Polar groups on this recombinase family protein from Bacilli lie among exposed hydrophobic side chains, beside a β-strand whose backbone can accept a hydrogen-bonding partner. The chemical problem for a nanobody was to cover the greasy surface and pair with that backbone without burying unsatisfied charges.

Target sequence: MIIAYARVSSTDQNVERQIEALKKHGAEKIFVEKKSGVSAIHREEFNHALSFVREGDFFMVEAIDRLGRNYGEVIQTVHTLKEKQVGLMVTSVPLLSEPIGDPL

Starting nanobody: EVQLVESGGGVVQPGGSLRLSCAASGSNFSINTMAWYRQAPGKQRELVALIYPGGDTVSADSVKGRFTISRVNAKDTVYLQMNSLRPEDTALYYCYMHSPLLFSPYYYWGQGTLVTVSS

Numbering runs sequentially along each chain and follows no antibody scheme. All structures and effects on binding were computed predictions, and none was measured.

At the start, the nanobody's third binding loop, CDR3, made backbone hydrogen bonds to target Leu88 and Val90. CDR1 covered target Ile2, Phe58 and Met89, while CDR2 met the helix bearing target Lys24 and His25. Each step made replacements in the parent, the best design up to that point.

## Step 1: Three CDR3 aromatics

Y96P, F103M and Y106D gave a much poorer predicted binder, which was discarded. In the parent, binder Phe103 lay against target Val78, Tyr106 covered target Val93, and Tyr96 grazed target Leu95. The variant could not be placed reliably, so its contacts were unknown. Aspartate beside a hydrophobic patch and proline at the loop's base were both plausible liabilities.

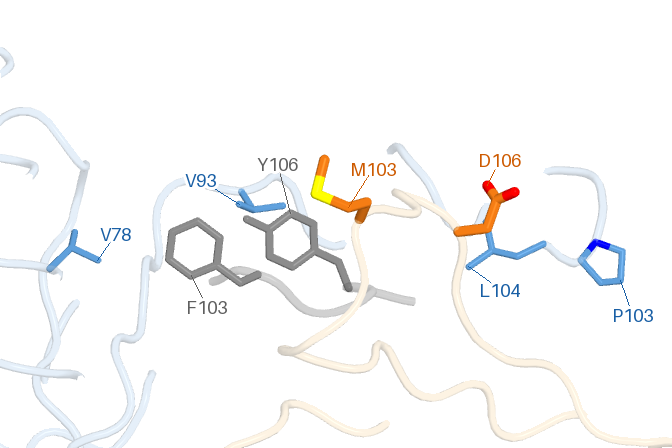
F103M and Y106D laid onto the parent's pose near target Val78 and Val93, with old side chains gray, new ones orange and target residues blue. Dashes in these pictures mark polar contacts in a single prediction; the description keeps to bonds found in a majority of the models.

## Step 2: Replacements in all three loops

With I31V, P53N, L102V and Y107F, predicted binding fell steeply, and the parent stayed. Binder Ile31 had touched target Ile2, Phe58 and Met89; Pro53, target His25; and Leu102, target Ile64 and Leu88. Tyr107 had hydrogen-bonded to the backbone of target Pro94. Smaller side chains and a missing hydroxyl may have added up, but no dependable pose emerged.

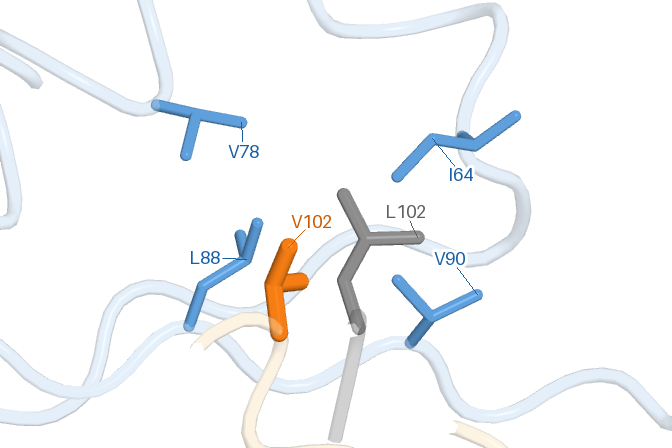
L102V with target Ile64, Val78, Leu88 and Val90.

## Step 3: Arginine in CDR3

Y96V, L101R and Y108F also made a far poorer predicted binder, with no trustworthy pose. Binder Tyr96 had been marginal and Tyr108 had lacked a steady contact, whereas Leu101 had rested against target Phe58 and Gly87. A charge on that nonpolar surface was the likeliest, though unisolated, cause. The parent was kept.

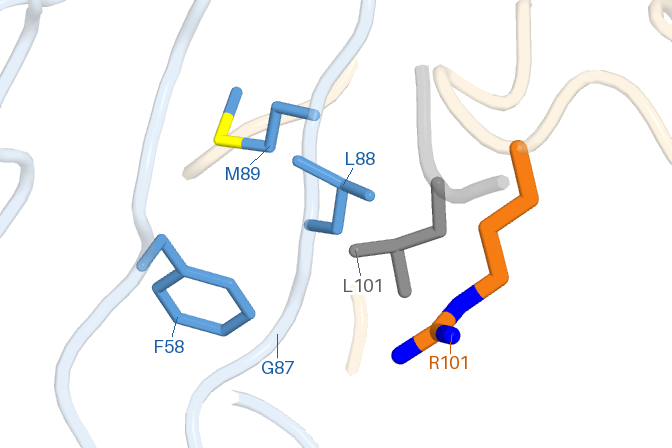
L101R laid onto the parent's pose beside target Phe58, Gly87, Leu88 and Met89.

## Step 4: Bulk in CDR1 and CDR2

The variant carrying I31Y, G54I and D56T was a much poorer predicted binder and was dropped. Binder Gly54 had made a backbone hydrogen bond with target Lys24, which Asp56 also touched. Branched isoleucine may have distorted this turn, or tyrosine may have crowded Ile31's hydrophobic patch. The pose was too uncertain to tell.

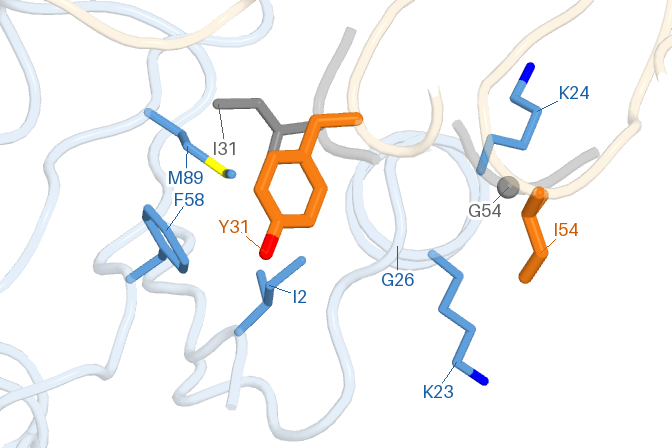
I31Y and G54I with target Ile2, Lys24, Phe58 and Met89.

## Step 5: Glycine and two ring exchanges

L101G, Y106H and Y107W sharply reduced predicted binding, leaving the parent in place and no credible pose. Glycine removed the CDR3 side chain that had covered target Phe58 and probably loosened the loop. The ring exchanges altered the residues that had met target Val93 and Pro94.

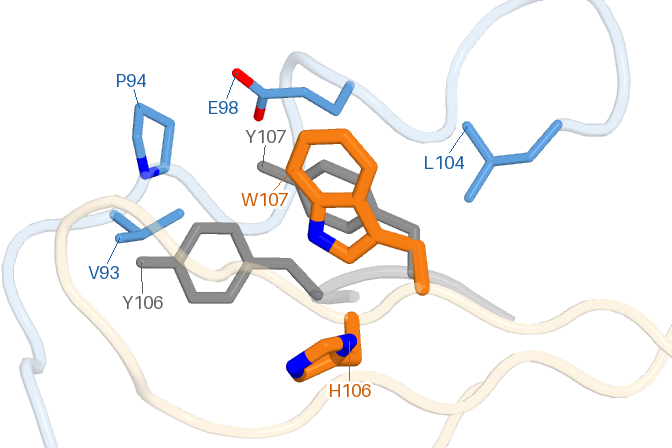
Y107W and Y106H laid onto the parent's pose near target Val93 and Pro94.

## Step 6: Three tyrosines and a leucine

A far poorer predicted binder resulted from Y52N, Y96V, L102I and Y107P, and it was set aside. Asparagine removed the CDR2 ring that had spanned target Lys24 and Leu95. In CDR3, isoleucine reshaped the side chain facing target Ile64 and Leu88, and proline could not offer Tyr107's hydroxyl. Without a reliable pose, their effects could not be separated.

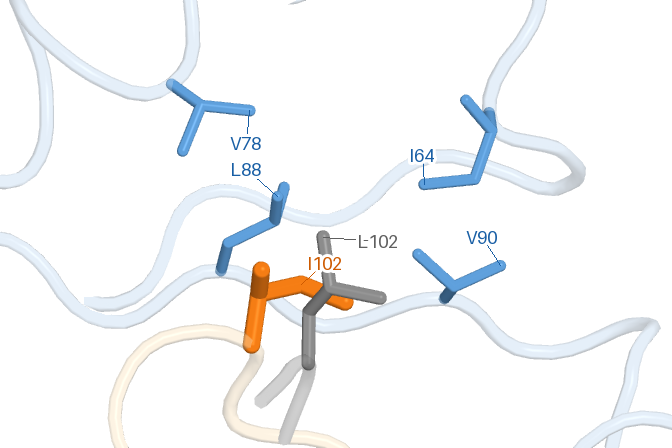
L102I with target Ile64, Val78, Leu88 and Val90.

## Step 7: Glutamines and methionines

Y52Q, G54Q, Y96M and P100M yielded a much poorer predicted binder, again without a settled pose, and were not retained. Binder Pro100 had touched target Met89 and hydrogen-bonded to the backbone of target Val90. Its replacement remained hydrophobic, so the two glutamines facing target Lys24 were at least as suspect.

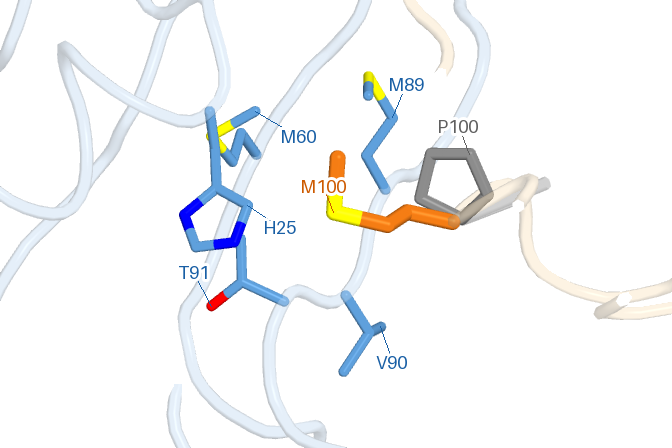
P100M with target His25, Met89, Val90 and Thr91.

## Step 8: Position 50 of CDR2

L50R alone made a poorer predicted binder and was rejected. Binder Leu50 had no steady contact, and arginine only brushed target Leu95. Meanwhile binder Arg45 lost target Pro103, Tyr106 lost target Val93, and Tyr107 lost its hydrogen bond to target Pro94. The long, charged side chain apparently disturbed neighboring contacts while adding little.

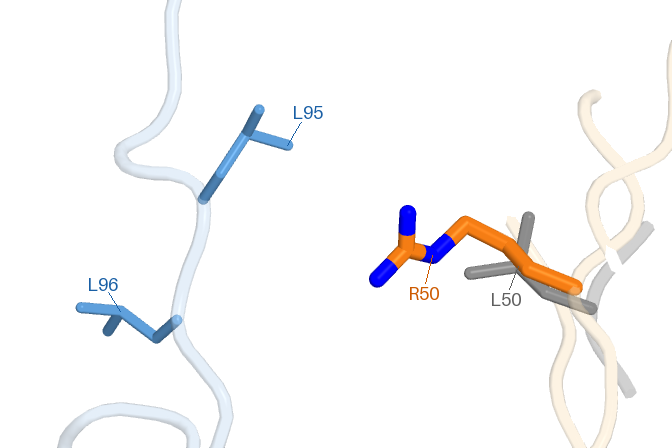
L50R beside target Leu95 and Leu96.

## Step 9: Position 33 and the start of CDR3

T33I, Y96K, H98R and P100L produced a better predicted binder, which became the parent. The pose shifted. Binder Ile33 met target Leu104, where threonine had met target Leu95. Lys96, replacing a marginal tyrosine, also touched Leu104 and formed a salt bridge with target Asp102.

Binder Leu100 kept proline's contacts with target Met89 and Val90 and added target His25 and Thr91. Arg98 only skimmed target Thr91, Val93 and Leu104, whereas histidine had rested on Val93 and Leu95. Binder Arg45 lost target Pro103, and Tyr52 lost target Leu95. Charge pairing and wider hydrophobic cover could explain the gain, but no replacement was tested alone.

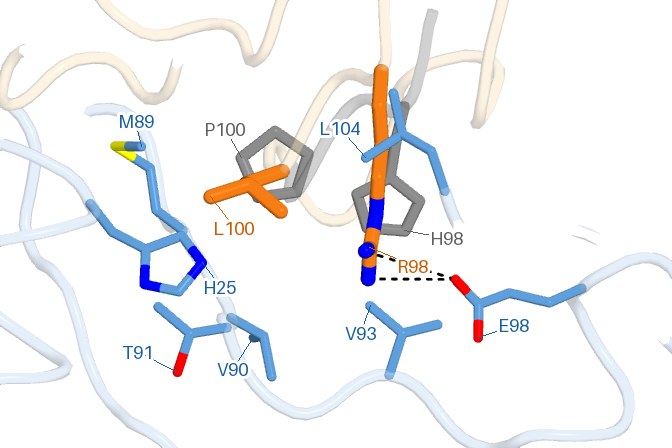
P100L and H98R with target His25, Met89, Thr91, Val93 and Leu104.

## Step 10: Positions 56, 98 and 106

D56H, R98W and Y106M gave a poorer predicted binder than the new parent and went no further. Binder His56 still touched target Lys24, and Met106 still covered target Val93. Trp98 lay against target Leu95 in place of arginine's light contacts. Histidine gave up a negative charge near the lysine, but the contacts offered no clear explanation.

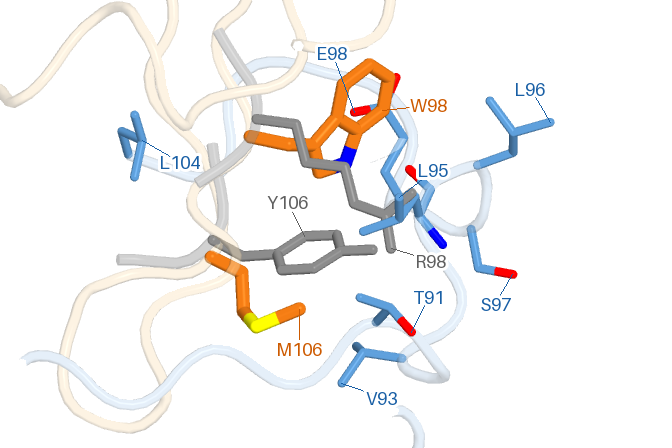
R98W and Y106M with target Val93, Leu95 and Leu104.

## Step 11: A larger ring in CDR2

On its own, Y52W made a poorer predicted binder, so tyrosine stayed. Both rings lay against target Lys24 and His25, and the contacts did not account for the difference. The bulkier indole may simply have fitted this helix less well.

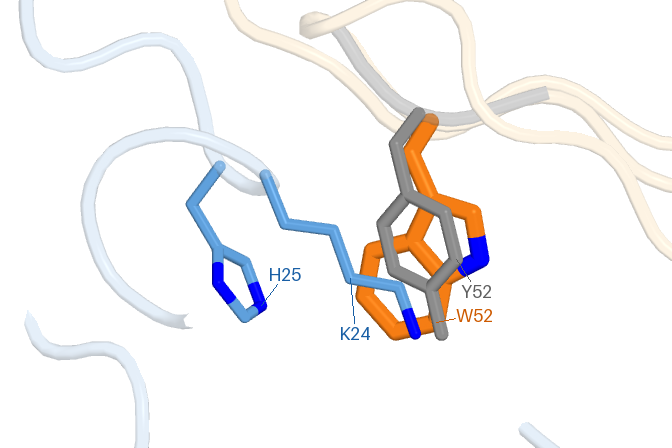
Y52W against target Lys24 and His25.

## Step 12: Proline at position 106

The single replacement Y106P gave a better predicted binder and was carried forward. Binder Tyr106 had covered target Val93, yet proline made no steady target contact. Contacts therefore did not explain the gain; proline's constrained backbone may have favored a suitable CDR3 shape.

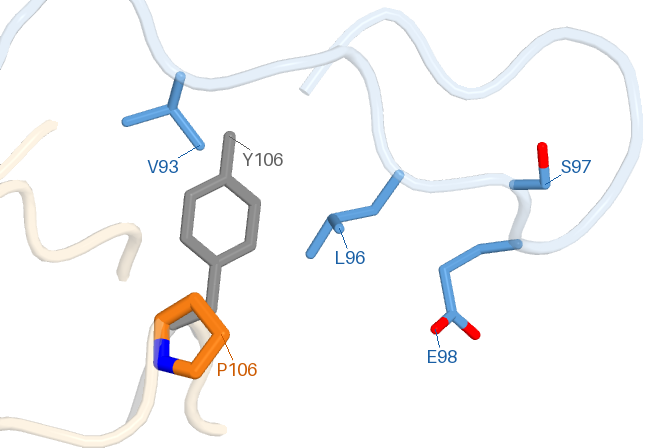
Y106P near target Val93, Leu96, Ser97 and Glu98.

## Step 13: Longer side chains in two loops

Y52R, D56E, L100W and Y107I made a far poorer predicted binder that could not be positioned with confidence and was discarded. Arginine introduced a positive charge where binder Tyr52 had met target Lys24, and tryptophan may have overfilled Leu100's place among target His25, Met89 and Thr91. Glutamate preserved Asp56's charge, and Tyr107 by then had no steady contact.

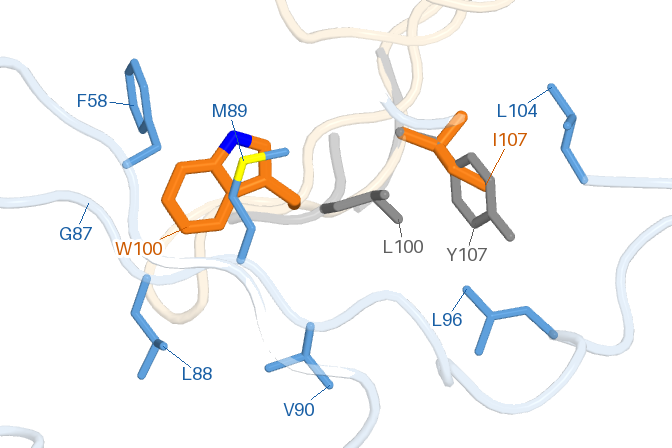
L100W and Y107I laid onto the parent's pose with target Met89, Val90 and Leu104.

## Step 14: Positions 28, 50, 52 and 107

With N28D, L50A, Y52L and Y107H, the design was a poorer predicted binder, and the parent stood. Binder Asp28 and Leu52 kept their predecessors' partners, His107 gained target Pro99, and Asp56 formed a salt bridge with target Lys24. However, Leu50 had covered target Pro103 and Leu104, whereas alanine only grazed Leu104, and binder Ile33 and Lys96 lost that leucine too. Uncovering it probably outweighed the additions.

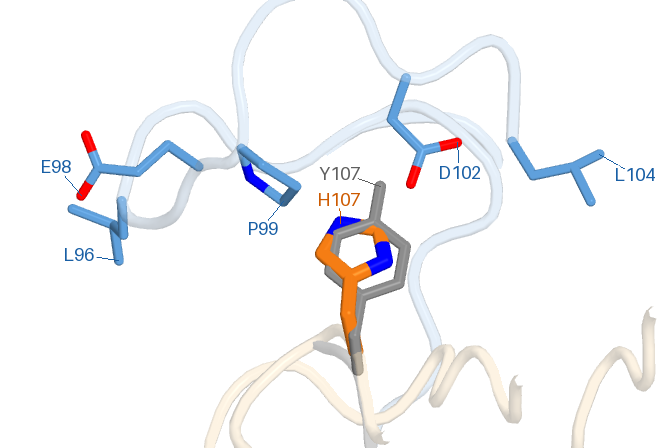
Y107H with target Glu98, Pro99, Asp102 and Leu104.

## Step 15: Three smaller side chains

P53A, D56S and L102V together made a better predicted binder, which became the parent. In CDR2, Ala53 lightly touched target Lys24, His25 and Gly26, where proline had rested on His25, and Ser56 merely brushed Lys24. Binder Val102 kept the backbone bond and contact with target Leu88 while exchanging target Ile64 for Val90. Valine suits strand geometry, but it had also appeared in step 2, so its effect may have depended on context and was never isolated.

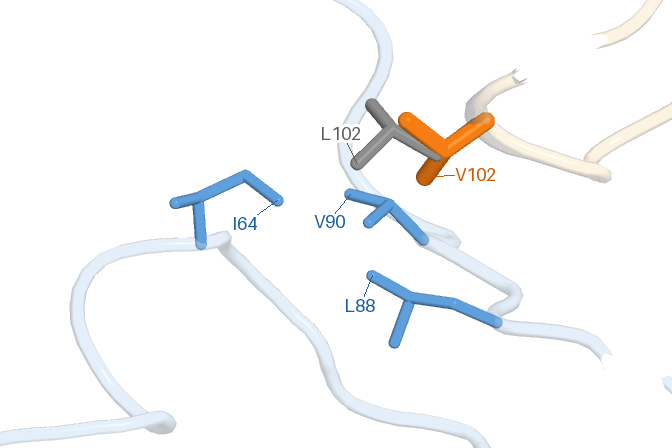
L102V with target Ile64, Leu88 and Val90.

## Step 16: One replacement in each loop

Predicted binding dropped steeply with I31K, L50V and K96P, which were rejected. Binder Lys31 kept target Ile2 and Phe58 but lost Met89. Val50 and Pro96 both lost target Leu104, the salt bridge to target Asp102 vanished, and Leu100 lost target Thr91. New contacts from binder Ala53 to target His25 and Trp109 to target Pro103 evidently did not compensate.

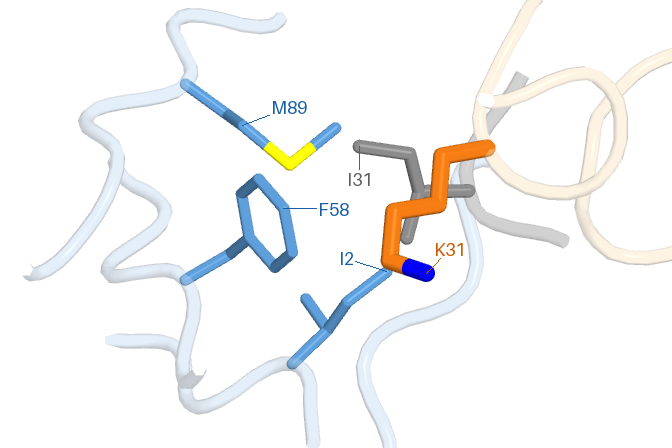
I31K with target Ile2, Phe58 and Met89.

## Step 17: Charges along CDR3

L100R, L101K and V102D gave a much poorer predicted binder with no dependable pose, so the parent remained. The original side chains had covered target Phe58, Leu88, Met89 and Val90 around two backbone hydrogen bonds. Burying three charges there would probably have cost too much in lost hydration.

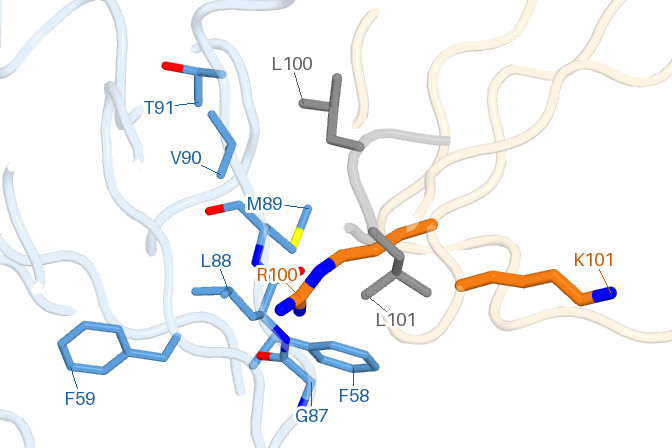
L100R and L101K laid onto the parent's pose beside target Phe58, Leu88, Met89 and Val90.

## Step 18: Positions 52, 54 and 107

Y52S, G54A and Y107D resulted in a far poorer predicted binder and were not adopted. Binder Ser52 hydrogen-bonded to the backbone of target Lys24 but gave up the ring's cover of Lys24 and His25. Ala54 touched Lys24 without glycine's backbone bond, and Asp107, like tyrosine, had no steady contact. Binder Leu50 gained target Pro103 and Arg98 formed a salt bridge with target Asp102, but the losses in CDR2 apparently mattered more.

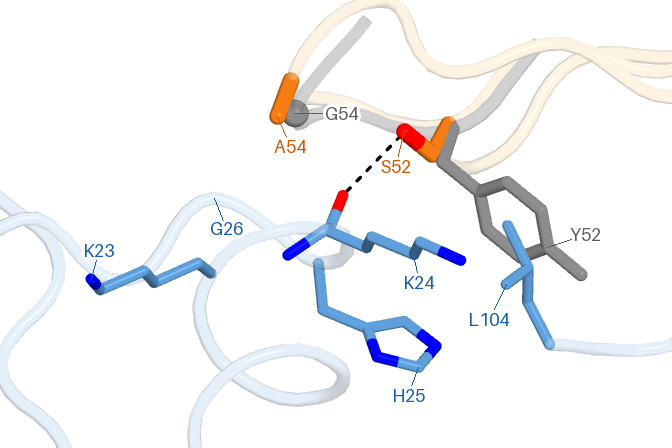
G54A and Y52S with target Lys23, Lys24, His25 and Gly26.

## What the predictions favored

The best design came from step 15 and carried T33I, P53A, D56S, Y96K, H98R, L100 in place of proline (P100L), L102V and Y106P. It was a far better predicted binder than the start, although its modelled interface was only moderately confident.

Final nanobody: EVQLVESGGGVVQPGGSLRLSCAASGSNFSINIMAWYRQAPGKQRELVALIYAGGSTVSADSVKGRFTISRVNAKDTVYLQMNSLRPEDTALYYCKMRSLLVFSPPYYWGQGTLVTVSS

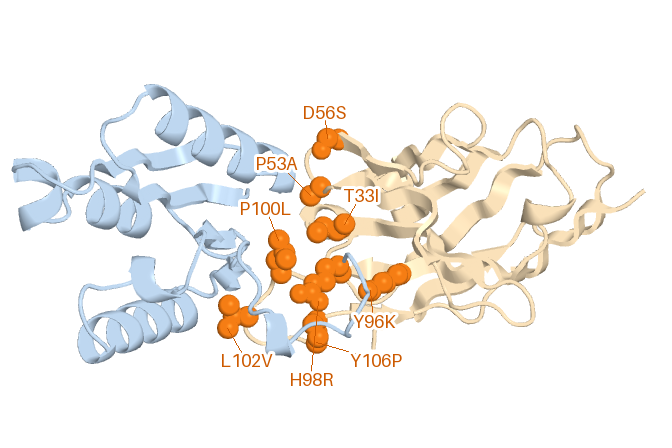
The final complex, with the target pale blue, the binder pale orange and side chains differing from the start as orange spheres.

The predictions favored a hydrophobic CDR3 segment along the target's strand. Binder Leu100 and Val102 supplied backbone bonds to target Val90 and Leu88, Leu101 and CDR1's Ile31 covered target Phe58, and Phe103 met target Val78. Proline was preferred to tyrosine at binder position 106 despite lacking a steady contact.

Two flanking sites completed the interface. At target Lys24 and His25, the favored CDR2 had tyrosine at 52 and glycine at 54. At the target's C-terminal loop, binder Ile33, Leu50, Lys96 and Arg98 surrounded Leu104, framework Leu47 touched Pro103, and Lys96 and framework Tyr37 gave Asp102 a salt bridge and a hydrogen bond.

The predictions argued against arginine at binder position 50 and tryptophan at 52. More tentatively, because these replacements came in groups, they disfavored charges at 31 and 100 to 102, shortening Leu50, and replacing Gly54 or Lys96.